Q: The target is a nitroreductase family deazaflavin-dependent oxidoreductase from Actinomycetes.

Target sequence: MESDATATDFNQPVIDEFRAHGGRVGGMFEGATLALLTTTGARTGRRRSSPVGWVSVDGRHVVVASAGGAPANPSWYTNLVADPRLTVENGTDTYAATAEILRGQDRADLWDRVIAVAPGYADYQNRTAREIPLIVIRRQ

Starting antibody Fv: VH: EVQLVESGGGLVQPGGSLRLSCAASGLTFKLFSMSWVRQAPGKGLEWVSVFRKNGRKYNADSVKGRFTISRDNSKNTLYLQMNSLRAEDTAVYYCARHSGIGEMDVWGQGTTVTVSS VL: DIQMTQSPSSLSASVGDRVTITCRASQSAYKYLNWYQQKPGKAPKLLIYATTILDSGVPSRFSGSGSGTDFTLTISSLQPEDFAIYYCQETSYYTHGITFGPGTKVDIK

Modelled complex:
Amino acid sequence: MESDATATDFNQPVIDEFRAHGGRVGGMFEGATLALLTTTGARTGRRRSSPVGWVSVDGRHVVVASAGGAPANPSWYTNLVADPRLTVENGTDTYAATAEILRGQDRADLWDRVIAVAPGYADYQNRTAREIPLIVIRRQ
Amino acid sequence: EVQLVESGGGLVQPGGSLRLSCAASGLTFKLFSMSWVRQAPGKGLEWVSVFRKNGRKYNADSVKGRFTISRDNSKNTLYLQMNSLRAEDTAVYYCARHSGIGEMDVWGQGTTVTVSS
Amino acid sequence: DIQMTQSPSSLSASVGDRVTITCRASQSAYKYLNWYQQKPGKAPKLLIYATTILDSGVPSRFSGSGSGTDFTLTISSLQPEDFAIYYCQETSYYTHGITFGPGTKVDIK
């Protein structure tokens, strides 16, 4: 995991554009559907926002802890394991939500549907030995 | 397995035109951004054009007004229409798939364009 | 547009040497920097993306570092199969263009 300053360098330009343009982000992210997740730091207690891919499958909203195929899970996933409550920004909508981390066959079944609509996540899975977590987001 | 195969290269006179094709297997084009990248003999890589997955298209300054990228999703094929060709357009032309933050993780083997009298 | 430079333009080194290649951007590319390896007569191959992340199957002797305008590719112990040209490539967040560095040729003694 990179330092706090390095993570800010990576994410902050995306966060700023997301908020300025109603959830639309350009450049290498052009055409992607993103959300911002604001989670409570498991170690620090501080609230922290992270941009994530936002996948809709069968009326369910799914976020994927791929971290671009990096070898470690992203911090926002670790935070949601410790405290599943979060704030979601999607488009111009902002709301409180609860995370459900899928495991076992439920995760496997959802994974197949996720990669059917967003096949880039299969490529990320091939880049790492860890099983990439799937999280269902439920609006409060 | 994802594979990209370029075709349509050849010998052409200055001012002429060619259309390059890149056929894909193992992926659905509309779900990915795709680029053409060229390499002149003995030279480095130069990005030429991109077709973003949202349909937006961008060209390098060196080819603006002369080259047009397009995509036929039903044929899983990317095209590069090259007009008003110049000697400096002589290169191997690669088709490449973008992933993640824009990294080109799949490349074709290239097709050679030679612009010469 | 972002201009990219690489240093050195070429080098020769022995098997087992540590090799460092530098890439500089004319304006910040943040962490949106990729590295490619190209062997003679072959298409480029993705090596490192997002500055530090190794593509699948890339040996652990390869590493990337940097942020902003200055980036480094390191080969900790050069192997005979590492003879290639190495390119950096930015996909800066604020531009629609894509820029490769001019390349660094690595020859094995």
């Amino acid at each position: 995991m990179e330092s706090d300053a390095t993570a800010t360098d990576f994410n902050q330009p995306v966060i700023d554009e997301f908020r300025a343009h109603g959830g639309r982000v350009g450049g290498m992210f052009e055409g992607a559907t993103l959300a911002l997740l604001t989670t409570t730091g498991a170690r620090t207690g501080r609230r922290r926002s992270s941009p994530v891919g936002w996948v809709s499958v069968d009326g369910r909203h799914v976020v994927v802890a791929s971290a671009g195929g990096a070898p470690a899970n992203p911090s926002w996933y670790t935070n949601l394991v410790a405290d599943p409550r979060l704030t979601v920004e999607n488009g111009t909508d902002t709301y409180a939500a609860t995370a459900e981390i899928l495991r076992g066959q439920d995760r496997a079944d959802l994974w197949d549907r996720v990669i059917a609509v967003a096949p880039g996540y299969a490529d990320y899975q091939n880049r790492t030995a860890r099983e990439i977590p799937l999280i269902v987001i439920r609006r409060q | 397995e994802v594979q990209l195969v370029e075709s349509g290269g050849g010998l052409v006179q200055p001012g002429g035109s060619l259309r390059l094709s890149c056929a894909a297997s193992g992926l659905t084009f509309k779900l990915f951004s795709m680029s053409w990248v060229r390499q002149a003999p003995g030279k480095g890589l130069e990005w030429v054009s991109v077709f973003r997955k949202n349909g937006r298209k961008y060209n390098a300054d060196s080819v603006k007004g002369r080259f047009t990228i397009s995509r036929d999703n039903s044929k899983n094929t990317l095209y590069l229409q090259m007009n008003s060709l110049r000697a400096e357009d002589t290169a191997v032309y690669y088709c490449a798939r973008h992933s993640g933050i824009g990294e080109m993780d799949v490349w074709g083997q290239g097709t050679t364009v030679t612009v010469s009298s | 547009d972002i201009q990219m430079t690489q240093s050195p333009s070429s080098l020769s080194a022995s098997v087992g040497d540590r090799v460092t290649i530098t890439c500089r951007a004319s304006q910040s590319a943040y962490k949106y920097l990729n590295w490619y390896q190209q062997k003679p007569g072959k298409a480029p191959k993705l090596l490192i993306y997002a500055t530090t992340i190794l593509d699948s199957g890339v040996p652990s002797r390869f590493s990337g570092s940097g942020s902003g305008t200055d980036f480094t590719l390191t080969i900790s112990s050069l192997q005979p199969e590492d003879f290639a040209i190495y390119y950096c490539q930015e996909t800066s967040y604020y531009t629609h263009g894509i820029t490769f560095g001019p390349g660094t040729k690595v020859d094995i003694k």

A: All structures and binding effects discussed here are computed predictions that only experiments could confirm.

Q: With each chain numbered sequentially, H: and L: marking the antibody's heavy and light chains, and target residues unprefixed, how does a design with H:L31S, L:Y30R and L:Y49F fare?

A: It underperforms the starting sequence in silico and is dropped. Originally, H:L31 rests on P119, L:Y30 on P13, and L:Y49 lies against G68 and R127, hydrogen bonding to the G68 backbone. Phenylalanine lacks the hydroxyl for that bond, but the design has no reliable binding mode, and no single substitution can be blamed.

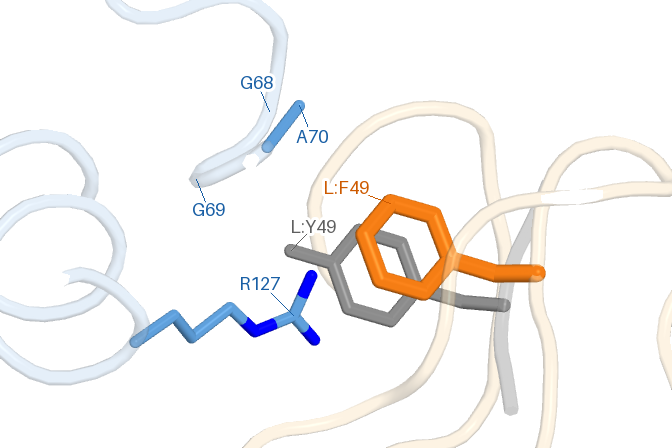
L:Y49F near G68 and R127, with the old side chain gray, the new one orange and target residues blue. Only one of the repeated predictions is pictured each time, with dashes for its possible hydrogen bonds; the text goes by what most predictions agree on, which may be fewer bonds.

Q: What about H:S99L, L:Y30S and L:D55Q?

A: This design far outperforms the start in silico and becomes the parent sequence. Where serine only grazed the target, H:L99 settles against D123 and Y124, plausibly because leucine offers more nonpolar surface to the tyrosine ring. L:S30 gives up the P13 contact, and L:Q55 replaces a salt bridge to R127 with a hydrogen bond. Elsewhere, H:R52 and H:I101 gain hydrogen bonds while L:Y32 lets go of F10. The credit belongs to the three substitutions together.

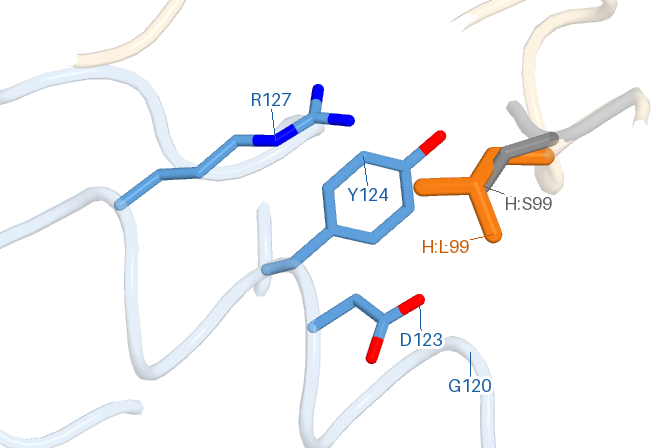
H:S99L beside D123, Y124 and R127.

Q: And L:Y49Q?

A: It underperforms the parent sequence by a wide margin in silico. This framework tyrosine touches G68, Y124 and R127, and hydrogen bonds to both R127 and the G68 backbone. With glutamine, no dependable complex emerges, suggesting that a flexible amide cannot replace the ring and the hydroxyl it positions.

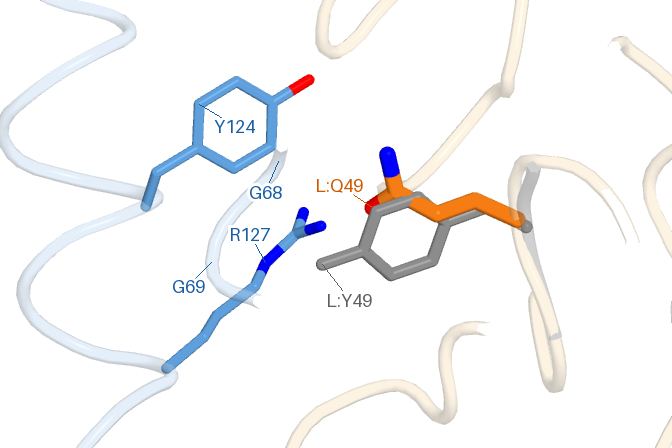
L:Y49Q laid onto the earlier design's pose, near G68, Y124 and R127.

Q: What does H:G100F do?

A: It outperforms the parent sequence in silico and is carried forward. Glycine offered only a hydrogen bond from its backbone to Y124. Phenylalanine keeps that bond and adds contacts with A118, G120, Y121 and Y124, although L:Y49 loses touch with Y124. The ring probably covers a largely nonpolar patch that glycine left open.

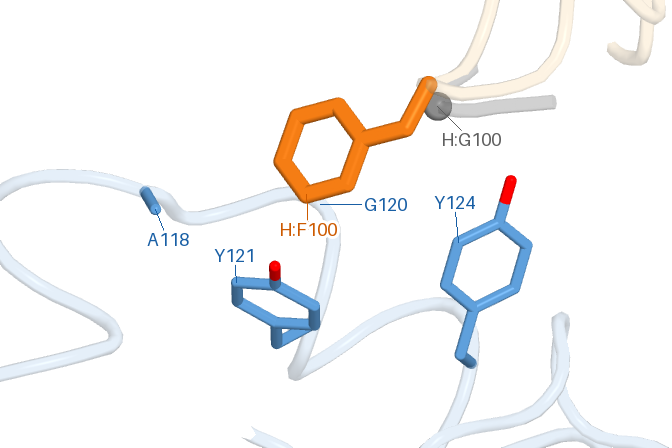
H:G100F among A118, G120, Y121 and Y124.

Q: How does H:L99Q compare?

A: In silico, it underperforms badly. Leucine's contacts with D123 and Y124 vanish, and glutamine finds no lasting partner. The antibody shifts, and H:F32 and H:F100 lose contacts around G120. A polar amide seems a poor match for the surface leucine covers.

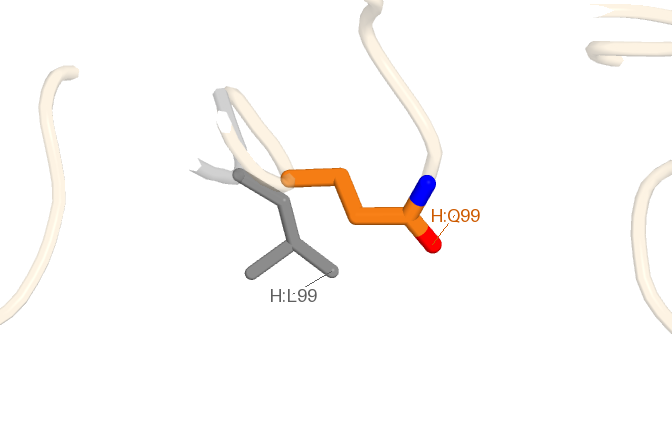
H:L99Q with the old binder laid onto the new pose and no target residue close enough to be drawn.

Q: And H:L99I?

A: This design underperforms in silico, so leucine stays. Isoleucine still meets D123 and Y124, but the hydrogen bond from the H:F100 backbone to Y124 is lost. Branching closer to the main chain may disturb the loop's shape.

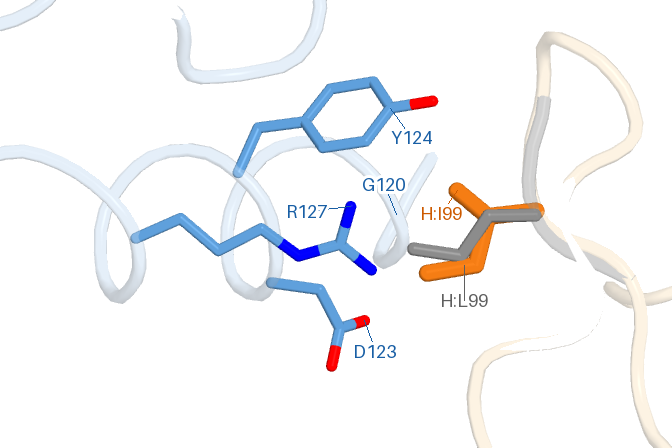
H:L99I next to D123 and Y124.

Q: What happens with H:L99V?

A: It heavily underperforms the parent sequence in silico. The antibody cannot be placed with confidence, so the new contacts are unknown. Valine branches like isoleucine and is shorter, so it may both strain the loop and fall short of D123 and Y124.

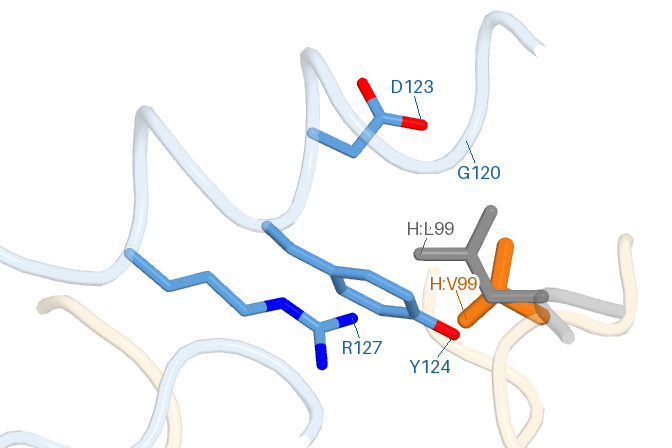
H:L99V with G120, D123, Y124 and R127.

Q: What about H:L99M?

A: Methionine also underperforms by a large margin in silico. It keeps the D123 and Y124 contacts and adds G120. Elsewhere, L:Y93 gains a hydrogen bond to the P13 backbone, while H:R52 loses its hold on G27 and E30. These changes do not readily explain so large a drop, but being hydrophobic is evidently not enough here.

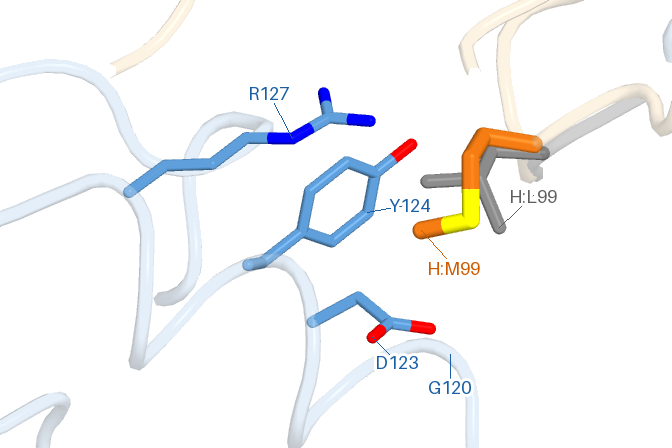
H:L99M near G120, D123 and Y124.

Q: Suppose H:R97G, H:L99E, L:I53L and L:S56H come together?

A: The combination strongly underperforms in silico and yields no trustworthy complex. In the parent sequence, H:R97 forms a salt bridge with D123, H:L99 sits beside that same aspartate, L:I53 touches A70 and L:S56 touches R127. Removing a positive charge and adding a negative one near D123 could be repulsive, though that effect is not isolated.

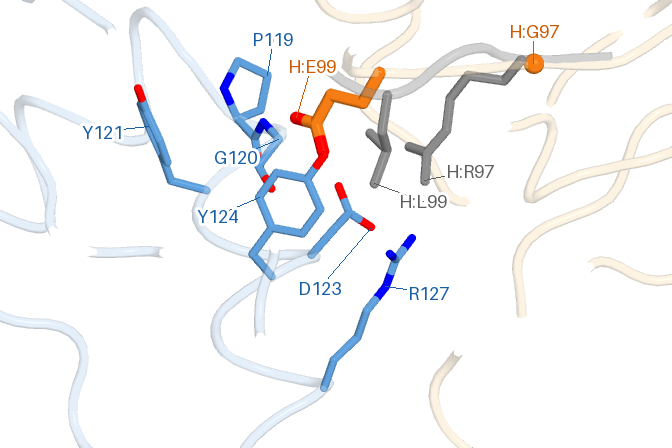
H:L99E and H:R97G laid onto the earlier design's pose, near D123, Y124 and R127.

Q: How about H:R97K, H:F100Y and L:K31L?

A: Together they underperform sharply in silico, with no reliable placement on the target. The substitutions affect the salt bridge to D123, the ring nestled between A118 and Y124, and the L:K31 contact with F10. Lysine changes the reach of the charge and tyrosine brings a hydroxyl to a nonpolar patch, but any of the three could be responsible.

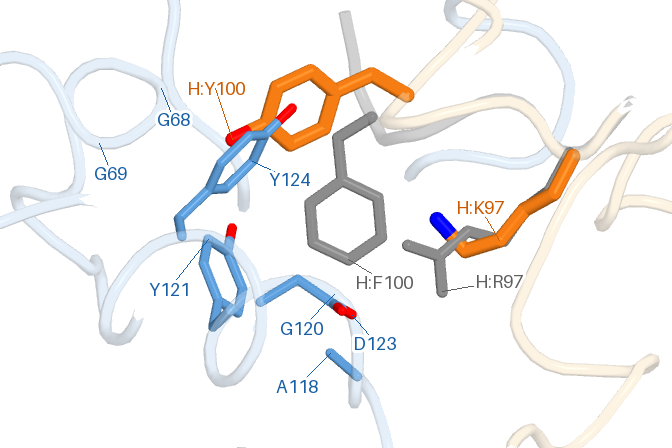
H:F100Y and H:R97K laid onto the earlier design's pose, near A118, Y121, D123 and Y124.

Q: What comes of H:L31Q, H:F32T, H:L99W and L:Y93L?

A: This design far underperforms the parent sequence in silico. H:Q31 only brushes P119, and H:T32 loses the contacts with P119 and G120. L:L93 keeps P13 and V14 and adds F29, but gives up E17, V25 and a backbone hydrogen bond with G26. H:W99 extends to G68 and R127, the antibody shifts, and the H:R97 salt bridge breaks. The new contacts apparently fail to repay those losses.

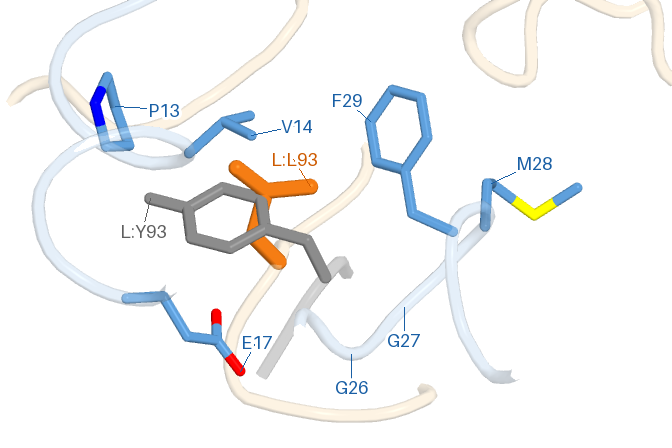
L:Y93L near P13, V14, E17 and F29.

Q: And H:F32Y, H:R52S, L:Y49D and L:Y93V?

A: In silico they underperform severely, and no convincing complex forms. The parent residues contact P119 and G120 (H:F32), G27 and E30 (H:R52), G68 and R127 (L:Y49), and the patch around V14 (L:Y93). Three large side chains shrink at once. Given the L:Y49Q result, losing that tyrosine probably contributes.

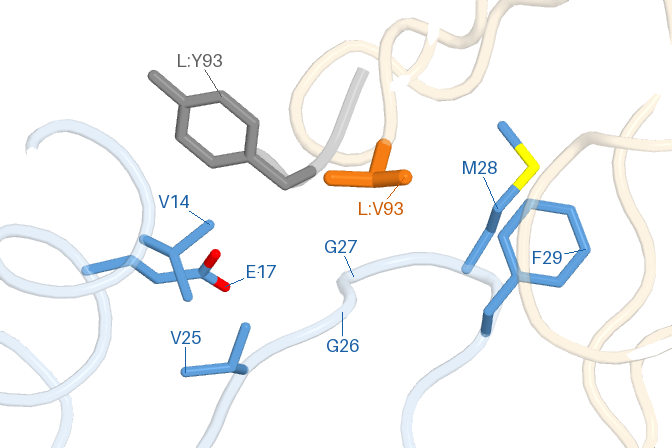
L:Y93V near V14, E17, V25 and G26.

Q: What about H:R52Y, H:I101L, L:S30L and L:Y93H?

A: This design outperforms the parent sequence in silico and takes its place. H:Y52 lies against G27 and E30, without arginine's hydrogen bond to the G27 backbone. H:L101 rests on M28, which isoleucine only skimmed, and its backbone hydrogen bonds to Y124. L:L30 reaches P13. L:H93 retains tyrosine's packing partners, adds F29, and trades the G26 hydrogen bond for one to E17. Elsewhere, H:L31 gains V117, while H:Y58 loses E30 and H:F100 loses A118. Better coverage of nonpolar side chains may explain the gain, but the individual contributions are unknown.

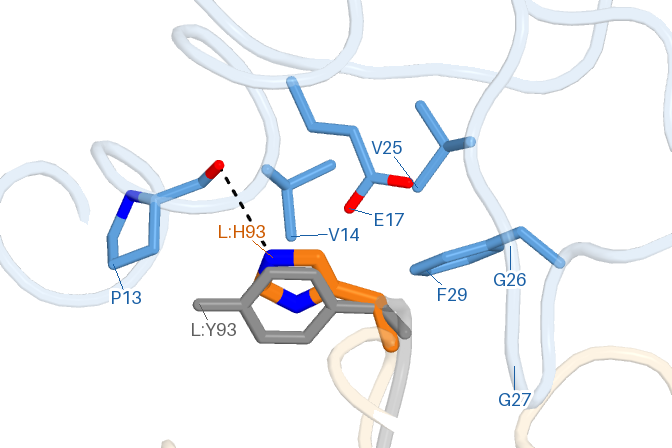
L:Y93H among P13, V14, E17, V25 and F29.

Q: What does L:I53L do by itself?

A: It performs about the same in silico and is not kept. Leucine retains the A70 contact and adds G68, while L:K31 loses F10. Either isomer seems to suit this small-residue loop.

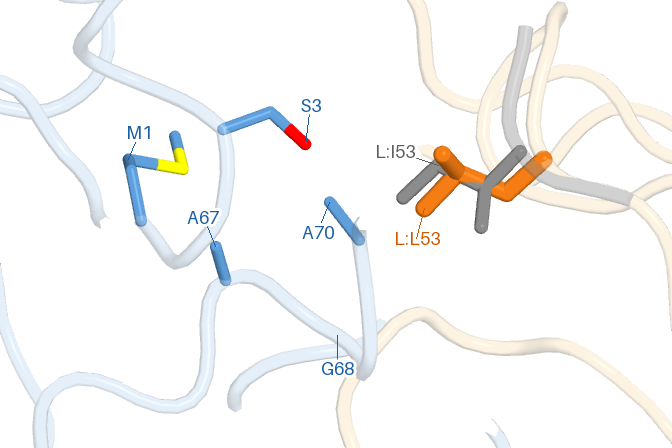
L:I53L beside A67, G68 and A70.

Q: And L:H96N?

A: The design roughly matches the parent sequence in silico, so histidine stays. It only brushes G27 and E30, and asparagine makes no persistent contact, so there is probably little to lose.

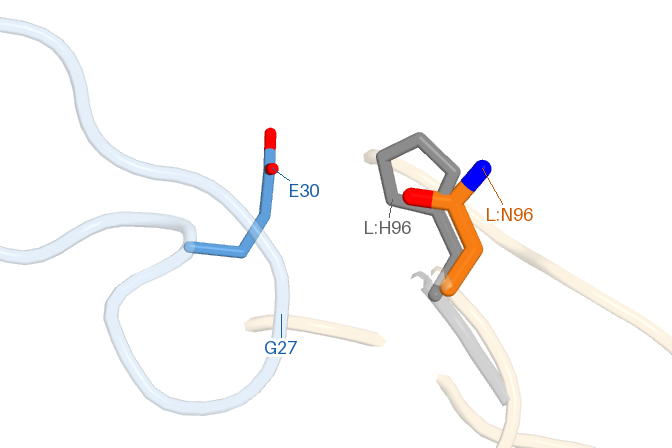
L:H96N near G27 and E30.

Q: How does H:S33N fare?

A: It comes out about level in silico, leaving the parent sequence unchanged. Serine grazes E30, and asparagine grazes both M28 and E30, apparently too lightly to matter.

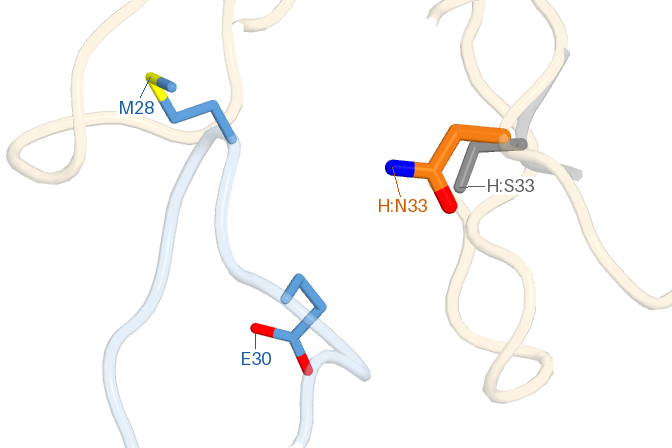
H:S33N near M28 and E30.

Q: Which design is best overall?

A: The one carrying H:R52Y, H:S99L, H:G100F, H:I101L, L:Y30L, L:D55Q and L:Y93H relative to the start. It far outperforms the starting sequence in silico, and its interface is predicted with confidence.

Its sequence: VH: EVQLVESGGGLVQPGGSLRLSCAASGLTFKLFSMSWVRQAPGKGLEWVSVFYKNGRKYNADSVKGRFTISRDNSKNTLYLQMNSLRAEDTAVYYCARHLFLGEMDVWGQGTTVTVSS VL: DIQMTQSPSSLSASVGDRVTITCRASQSALKYLNWYQQKPGKAPKLLIYATTILQSGVPSRFSGSGSGTDFTLTISSLQPEDFAIYYCQETSHYTHGITFGPGTKVDIK

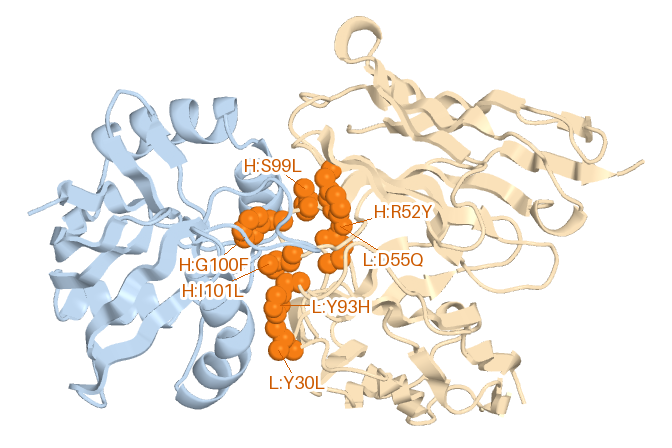
The whole final complex, with the target pale blue, the binder pale orange and side chains that differ from the start as orange spheres.

Q: What does this target want from a binder?

A: The predictions favor a hydrophobic heavy-chain CDR3 around Y124. Single substitutions support leucine at H:99, phenylalanine over glycine at H:100, and tyrosine at L:49 against G68 and R127. In the best design, the H:F100 ring meets F29, A32 and L34 as well as Y124.

The favored complex surrounds this core with complementary charges: H:R97 for D123, H:E103 and H:D105 for R127, and H:R56 for E30. Nonpolar side chains at H:31 and H:32 cover P119. Leucines at H:101 and L:30 cover M28 and P13, H:Y52 lies over G27, and L:H93 offers a ring that hydrogen bonds to E17, though these four are supported only as a group.

The modest changes tried at L:53, L:96 and H:33 make little predicted difference. The predictions argue against replacing H:L99, even with similar hydrophobic residues, against giving up L:Y49 and, more tentatively, against disturbing the charge pairing at D123.